Redesigning a minibinder for a CueR domain protein

The target is the MerR family transcriptional regulator CueR domain protein from Dehalococcoides mccartyi.

Target sequence: MDTTQLRIGEIAKIVGVSQRTIRYYEEEGLIKPASVISTGMRLYTEKEVSRLRFINRLRLLGLSIESIKITLGVDKPKPSCKKEAMQRSLNALEVAQQKIEEQVELFNKLKKDNEVALASVKQCVDCLKTSCEDCPQKKHLP

Starting binder: SLIEKAKQFLLLFVDLAKMYGSDKVTKVVEKRVKKAIDELENAPLSDKEMIRLVRKVMKFVAKILEKDAEEEEEEDN

Predicted starting complex, target first:
Amino acid sequence: MDTTQLRIGEIAKIVGVSQRTIRYYEEEGLIKPASVISTGMRLYTEKEVSRLRFINRLRLLGLSIESIKITLGVDKPKPSCKKEAMQRSLNALEVAQQKIEEQVELFNKLKKDNEVALASVKQCVDCLKTSCEDCPQKKHLP
Amino acid sequence: SLIEKAKQFLLLFVDLAKMYGSDKVTKVVEKRVKKAIDELENAPLSDKEMIRLVRKVMKFVAKILEKDAEEEEEEDN
């Protein structure tokens, strides 16, 4: 079992975030150090690194800090058992999955709208009319 | 890109296993995630197929972690 303890600068480098970001997550209650030694130095283990990486990935996938706090239950009583803590993290994954699916749906809608507009432009380019004043294609052009 | 988002999502499962799973279950999850990332990188998957792959892996990971936690409690009793 690896119980190596790391300082804030070391875990920042491992996860690829700033020390300020780590302190911000701590202020928000999303993480806490594994221990604080007598000098006040914060120490983190692999479990804290994994939690930090988990939270940071949720952010990169588009979840707001507030959404993450709600799903993990930061302002609720501490989980009574490991299963409850795990279920809160699984709920965060379901929210992240829905975010990705929403992004895919939005992209496909924009792609479809663009294809309609392009088709309308091609019809206008091929049109032999001398005036566009009453053209039915105007409603599809940006 | 969706491939990169899917890879980041799959890596969340490894983080989850390291947070809550036994060492044995964590290694099983790591292997399954590595296989899924391989599939994403080496197969021409549609957007729907990528989403399905991620959901399939999520169901697997949730089930194995839940079972792992239940077995741990039963041994303590």

All structures and outcomes here are computed rather than measured, and may not reflect real binding.

Round 1 makes four binder substitutions: Lys31Asp, Met58Arg, Glu66Leu and Glu70Asp. Lys31 has no lasting target contact, while in helix 3 Met58 rests on target Leu93, and Glu66 and Glu70 graze target Met86 and Lys83, respectively. Predicted binding comes out stronger, and all four carry forward. Arg58 keeps Leu93, reaches Glu94 and hydrogen-bonds to Gln97. Leu66 lies against Lys83, Met86 and Leu90, Asp70 forms a salt bridge with Lys83, and Asp31 stays clear. Added hydrophobic burial and charge pairing probably help, though their shares cannot be separated.

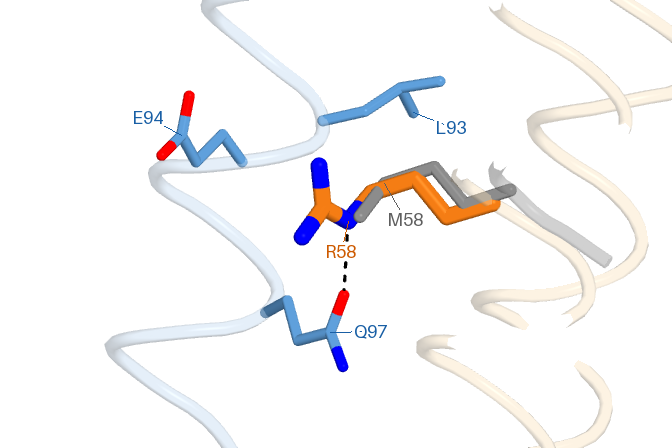
Met58Arg beside target Leu93, Glu94 and Gln97, with the old side chain gray, the new one orange and target residues blue. Only one of the repeated predictions is pictured each time, with dashes for its possible hydrogen bonds; the text counts only contacts that most of the models share.

Round 2 combines Phe13Ala and Arg58Lys. Both old side chains touch target Leu93, with Arg58 also engaging Glu94 and Gln97. This variant is predicted to bind better and becomes the running best. Ala13 makes no lasting contact, and Lys58 trades the Gln97 hydrogen bond for a salt bridge to Glu94. That pairing, or relief of crowding around Leu93, may explain the gain.

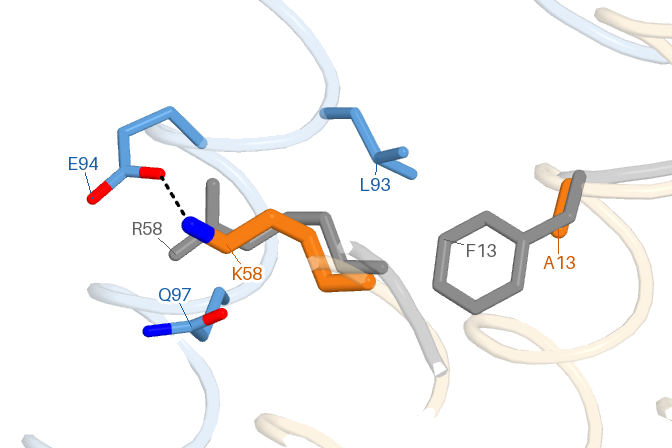
Arg58Lys and Phe13Ala with target Leu93, Glu94 and Gln97.

Round 3 tries Ile51Val and Ala62Val in helix 3. Ile51 sits against target Glu101 and Val104, and Ala62 brushes Leu90. In a word, the prediction is neutral, so the running best stays. Both valines keep the same partners, suggesting some latitude in size here.

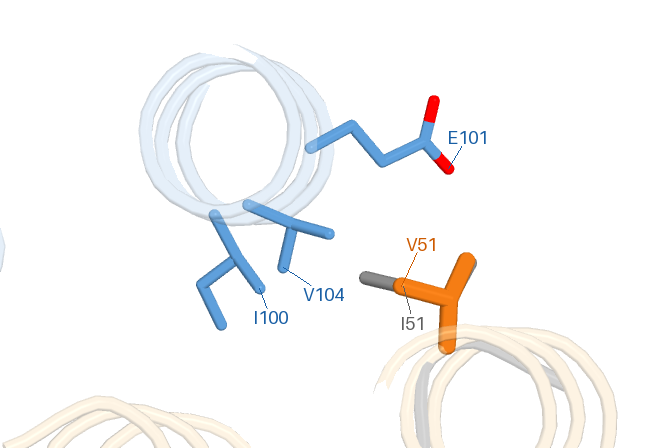
Ile51Val with target Ile100, Glu101 and Val104.

Round 4 brings Phe9Ile and Tyr20Asn to helix 1. Phe9 nestles among target Leu93, Ala96, Gln97 and Ile100. Tyr20 lies along Lys82, Ala85, Met86 and Ser89, hydrogen-bonding to all but Met86. The predicted verdict is an impaired binder, which is dropped. Ile9 touches Leu61 but lets go of Leu93 and Gln97, and Asn20 retains only Met86. The smaller side chains probably underfill the spaces the rings occupied.

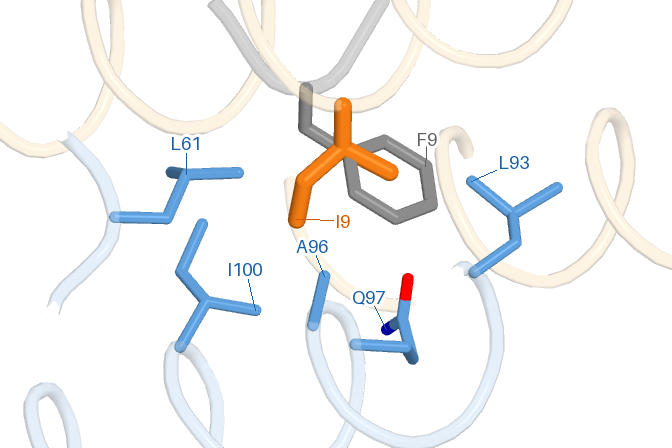
Phe9Ile among target Leu61, Leu93, Ala96, Gln97 and Ile100.

Round 5 pairs Leu12Ala with Lys58Arg. Leu12 contacts target Phe54, Arg57, Leu58, Leu61 and Leu93, while Lys58 touches Leu93 and Gln97 and pairs with Glu94. Modelled binding is stronger than for the running best, and both substitutions are kept. Ala12 retains just Phe54 and Arg57, Arg58 swaps the salt bridge for its earlier Gln97 hydrogen bond, and binder Leu66 regains target Lys83. The contacts do not readily explain the gain; perhaps leucine is slightly too bulky at 12.

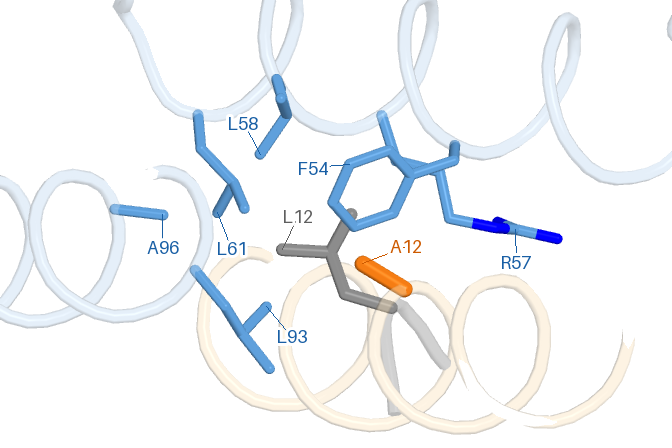
Leu12Ala with target Phe54, Arg57, Leu58, Leu61 and Leu93.

Round 6 introduces Leu2Thr and Ala13Ile. Leu2 leans on target Gln103 and Val104, and Ala13 now skims Leu93. The variant is expected to bind about as well, and is not adopted. Thr2 keeps only Val104 and Ile13 still just skims Leu93, so both positions look peripheral.

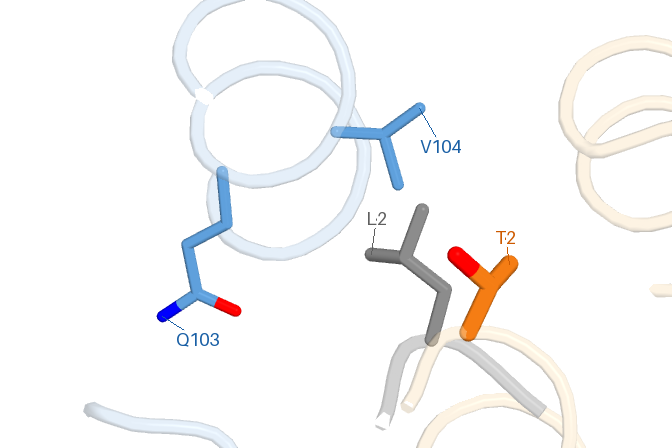
Leu2Thr beside target Gln103 and Val104.

Round 7 tests Leu11Val and Leu16Lys. Leu11 rests against target Arg57, and Leu16 sits among Phe54, Ser89, Leu90 and Leu93. The prediction is much worse, and the pair is discarded. No reliable bound arrangement emerges, so new contacts cannot be read. I suspect Lys16, since burying a charge in a largely hydrophobic patch is costly.

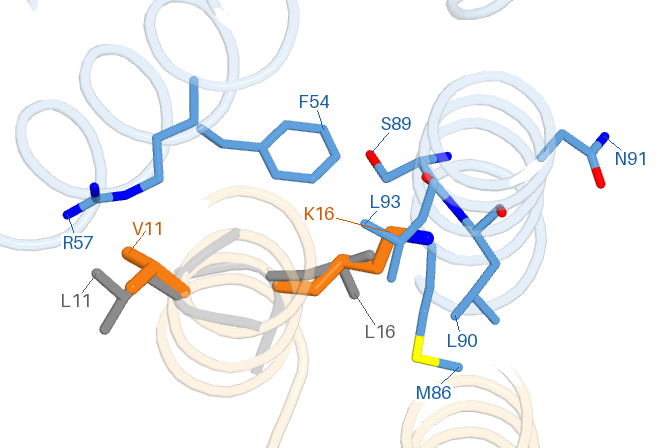
Leu16Lys and Leu11Val, overlaid on the earlier design's pose, near target Phe54, Arg57, Ser89, Leu90 and Leu93.

Round 8 makes Lys5Gln and Arg58Tyr. Lys5 touches target Leu61, and Arg58 spans Leu93, Glu94 and Gln97. The predicted verdict is an equivalent binder, leaving the running best in place. Gln5 adds a hydrogen bond to Gln103. Tyr58 gives up Gln97 but keeps the other partners and lies against Leu90, hydrogen-bonding to its backbone. A large side chain with a polar tip may serve here even without a charge.

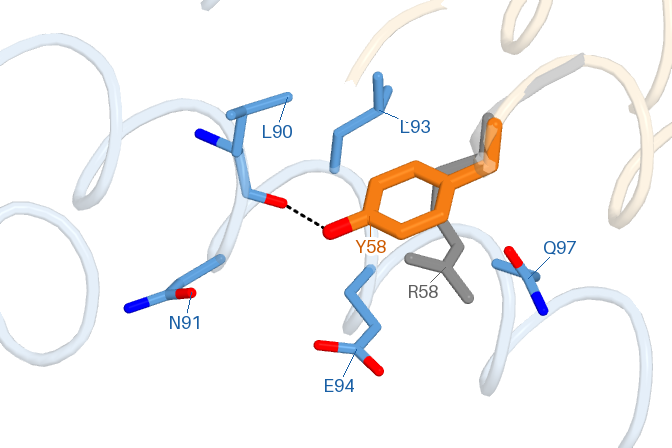
Arg58Tyr with target Leu90, Leu93, Glu94 and Gln97.

Round 9 combines Leu11Asp, at the contact with target Arg57, and Tyr20Phe, which removes the hydroxyl from the ring beside Ala85 and Ser89. Computed binding comes out about equal, and neither is kept. Asp11 gains a salt bridge to Arg57. Phe20 loses the hydrogen bonds to Ala85 and Ser89 but preserves the packing. The ring probably matters more than its hydroxyl, although the new bridge could mask a loss.

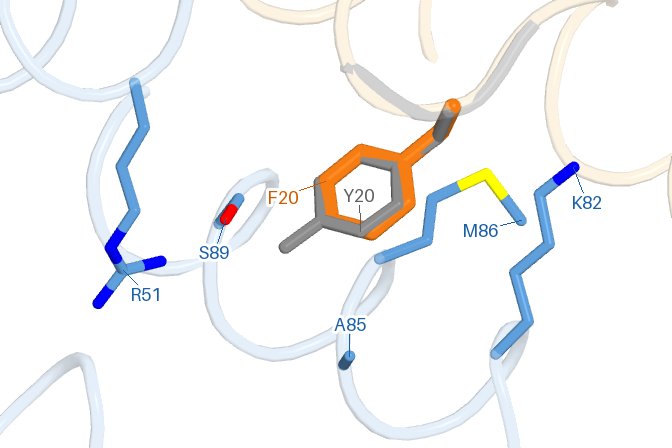
Tyr20Phe with target Lys82, Ala85, Met86 and Ser89.

Round 10 tries Leu11Gly and Arg58Lys, changing the residues that meet target Arg57 and the Leu93, Glu94 and Gln97 patch, respectively. The variant is predicted to bind much the same, so the running best stands. Gly11 hardly reaches Arg57, and Lys58 leaves Gln97 and forms a salt bridge with Glu94. Position 11 seems dispensable. Lysine and arginine look interchangeable at 58, hinting that the alanines drove rounds 2 and 5.

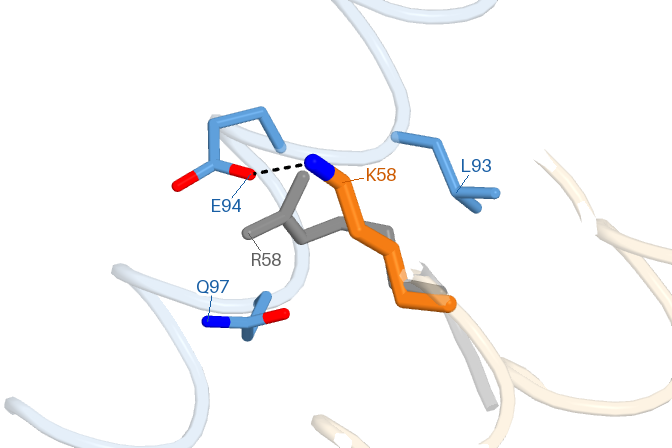
Arg58Lys with target Leu93, Glu94 and Gln97.

Round 11 makes Asp15Gln, Lys18Tyr, Met19Thr and Tyr20Glu. Asp15 forms salt bridges with target Arg53 and Arg57, Lys18 sits near the like-charged Arg53, Met19 covers Ser50, Arg51 and Phe54, and Tyr20 lies along Lys82, Ala85, Met86 and Ser89. The prediction is worse, and the set is dropped. Gln15 loses both bridges, Tyr18 only grazes Lys47 and Ser50, and Thr19 holds only Arg51. Glu20 pairs with Arg51 and keeps Met86 and Ser89, but apparently the new polar contacts cannot repay the lost bridges and packing.

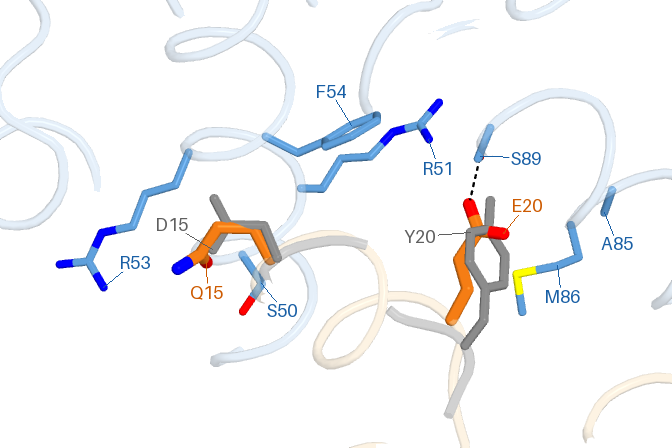
Tyr20Glu and Asp15Gln with target Arg51, Arg53, Phe54, Met86 and Ser89.

Round 12 pairs Asp15Leu with Met19Tyr. Asp15 bridges target Arg53 and Arg57, and Met19 lies across Ser50, Arg51 and Phe54. The predicted verdict is a severely impaired binder, also discarded. Leu15 touches Arg53 and Phe54 but cannot pair with a charge, and Tyr19 meets only Lys47. As in round 11, the bridges and methionine's cover of Phe54 vanish together, so either loss could be responsible.

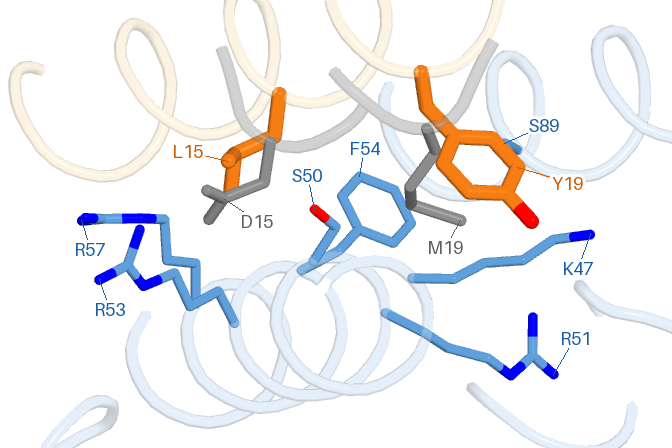
Asp15Leu and Met19Tyr with target Lys47, Ser50, Arg51, Arg53, Phe54 and Arg57.

Round 13 introduces Gln8Asn and Leu11Met. Gln8 hydrogen-bonds to target Arg57 and touches Leu61, while Leu11 flanks Arg57. Modelled binding is about equal to that of the running best, which stays. Asn8 preserves the hydrogen bond and also meets Leu60, and Met11 still flanks Arg57. Both seem to do their predecessors' jobs.

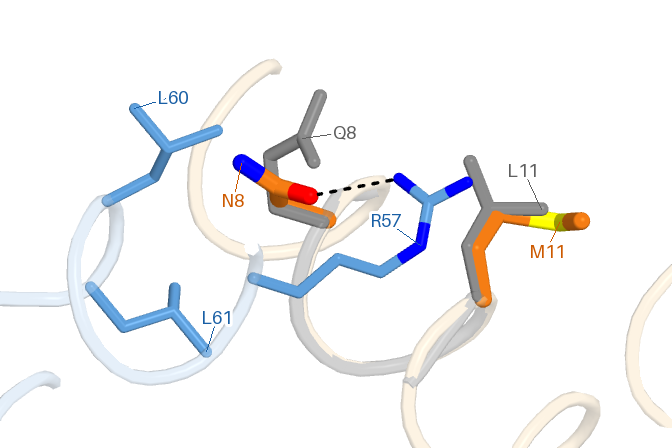
Gln8Asn and Leu11Met with target Arg57, Leu60 and Leu61.

Round 14 tests Phe9Arg and Asp47Asn. Phe9 fills the space between target Leu61, Leu93, Ala96, Gln97 and Ile100, and Asp47 touches Val104. This variant is expected to bind far worse and is set aside. Arg9 loses Ala96 and Gln97, Asn47 only brushes Val104, Phe107 and Asn108, and binder Arg58 shifts off Leu93 to pair with Glu94. The likelier culprit is Arg9, which puts a charge in a hydrophobic pocket.

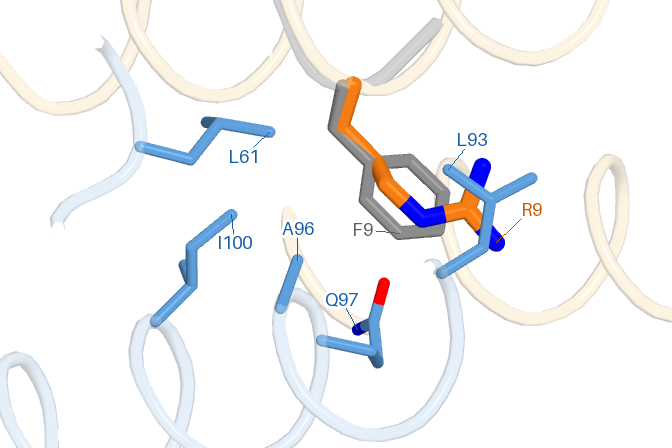
Phe9Arg among target Leu61, Leu93, Ala96, Gln97 and Ile100.

Round 15 makes Ala6Lys, Leu11Pro, Asp15Pro and Leu65Phe. Ala6 grazes target Ile100, Leu11 meets Arg57, Asp15 bridges Arg53 and Arg57, and Leu65 rests on Met86. The prediction is far worse, and none is kept. The model finds no convincing placement for the binder. The prolines probably disrupt helix 1, besides removing Asp15's charge, though the other substitutions may contribute.

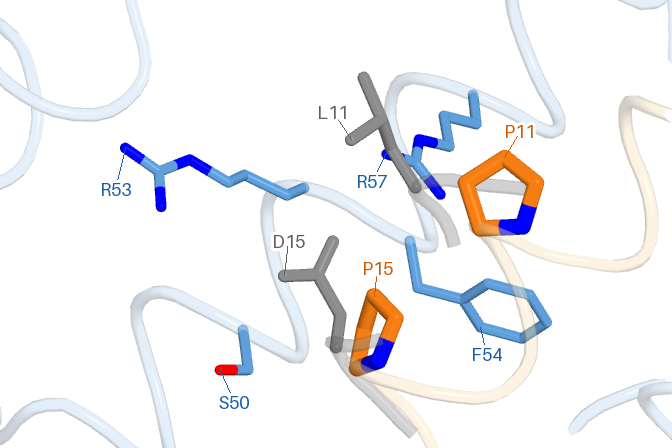
Asp15Pro and Leu11Pro near target Ser50, Arg53, Phe54 and Arg57.

Round 16 combines Leu16Val, Ile51Val, Val54Ile and Ala62Thr. Leu16 contacts target Phe54, Ser89, Leu90 and Leu93, Ile51 meets Glu101 and Val104, binder Val54 touches Gln97, and Ala62 touches Leu90. The predicted verdict is an equivalent binder, so nothing carries forward. Val16 gives up only Leu93, Ile54 switches to Ile100, and Val51 and Thr62 keep their partners. These modest changes presumably leave the hydrophobic interface largely intact.

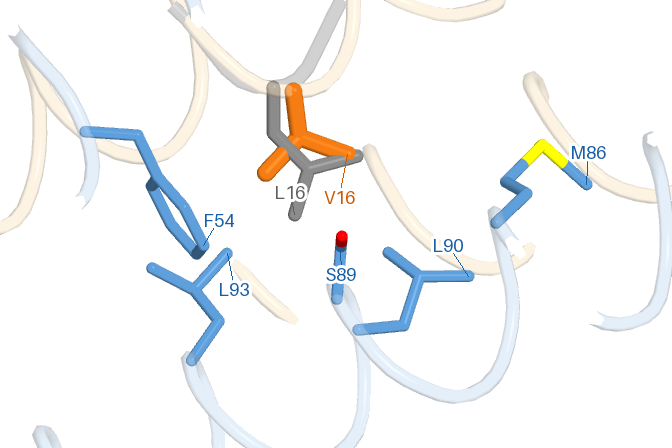
Leu16Val with target Phe54, Ser89, Leu90 and Leu93.

The best design overall comes from round 5 and is predicted to bind far better than the start, with a confidently modelled interface. It carries Leu12Ala, Phe13Ala, Lys31Asp, Met58Arg, Glu66Leu and Glu70Asp.

Final binder: SLIEKAKQFLLAAVDLAKMYGSDKVTKVVEDRVKKAIDELENAPLSDKEMIRLVRKVRKFVAKILLKDADEEEEEDN

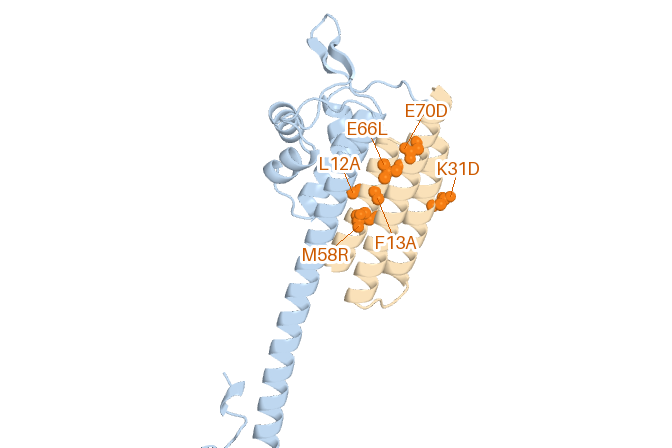
The final complex, with the target pale blue, the binder pale orange and side chains that differ from the start as orange spheres.

Although no substitution is tested alone, the predictions favor a clear pattern. Binder helix 1 appears to carry much of the interface. It needs phenylalanine at 9 between target Leu61, Leu93 and Ile100, leucine or valine at 16 against Phe54 and Leu90, and an aromatic ring at 20 along Met86. Aspartate at 15, facing target Arg53 and Arg57, and methionine at 19, over Phe54, are best kept together. Alanine suits 12 and 13, though 13 also accepts isoleucine, and 11 is permissive.

On helix 3, the predictions favor arginine, lysine or tyrosine at 58, covering target Leu93 and reaching Glu94, along with leucine at 66 against Met86 and Leu90 and aspartate at 70 facing Lys83. They argue against charges at 9 or 16, smaller polar residues at 20, and prolines within helix 1.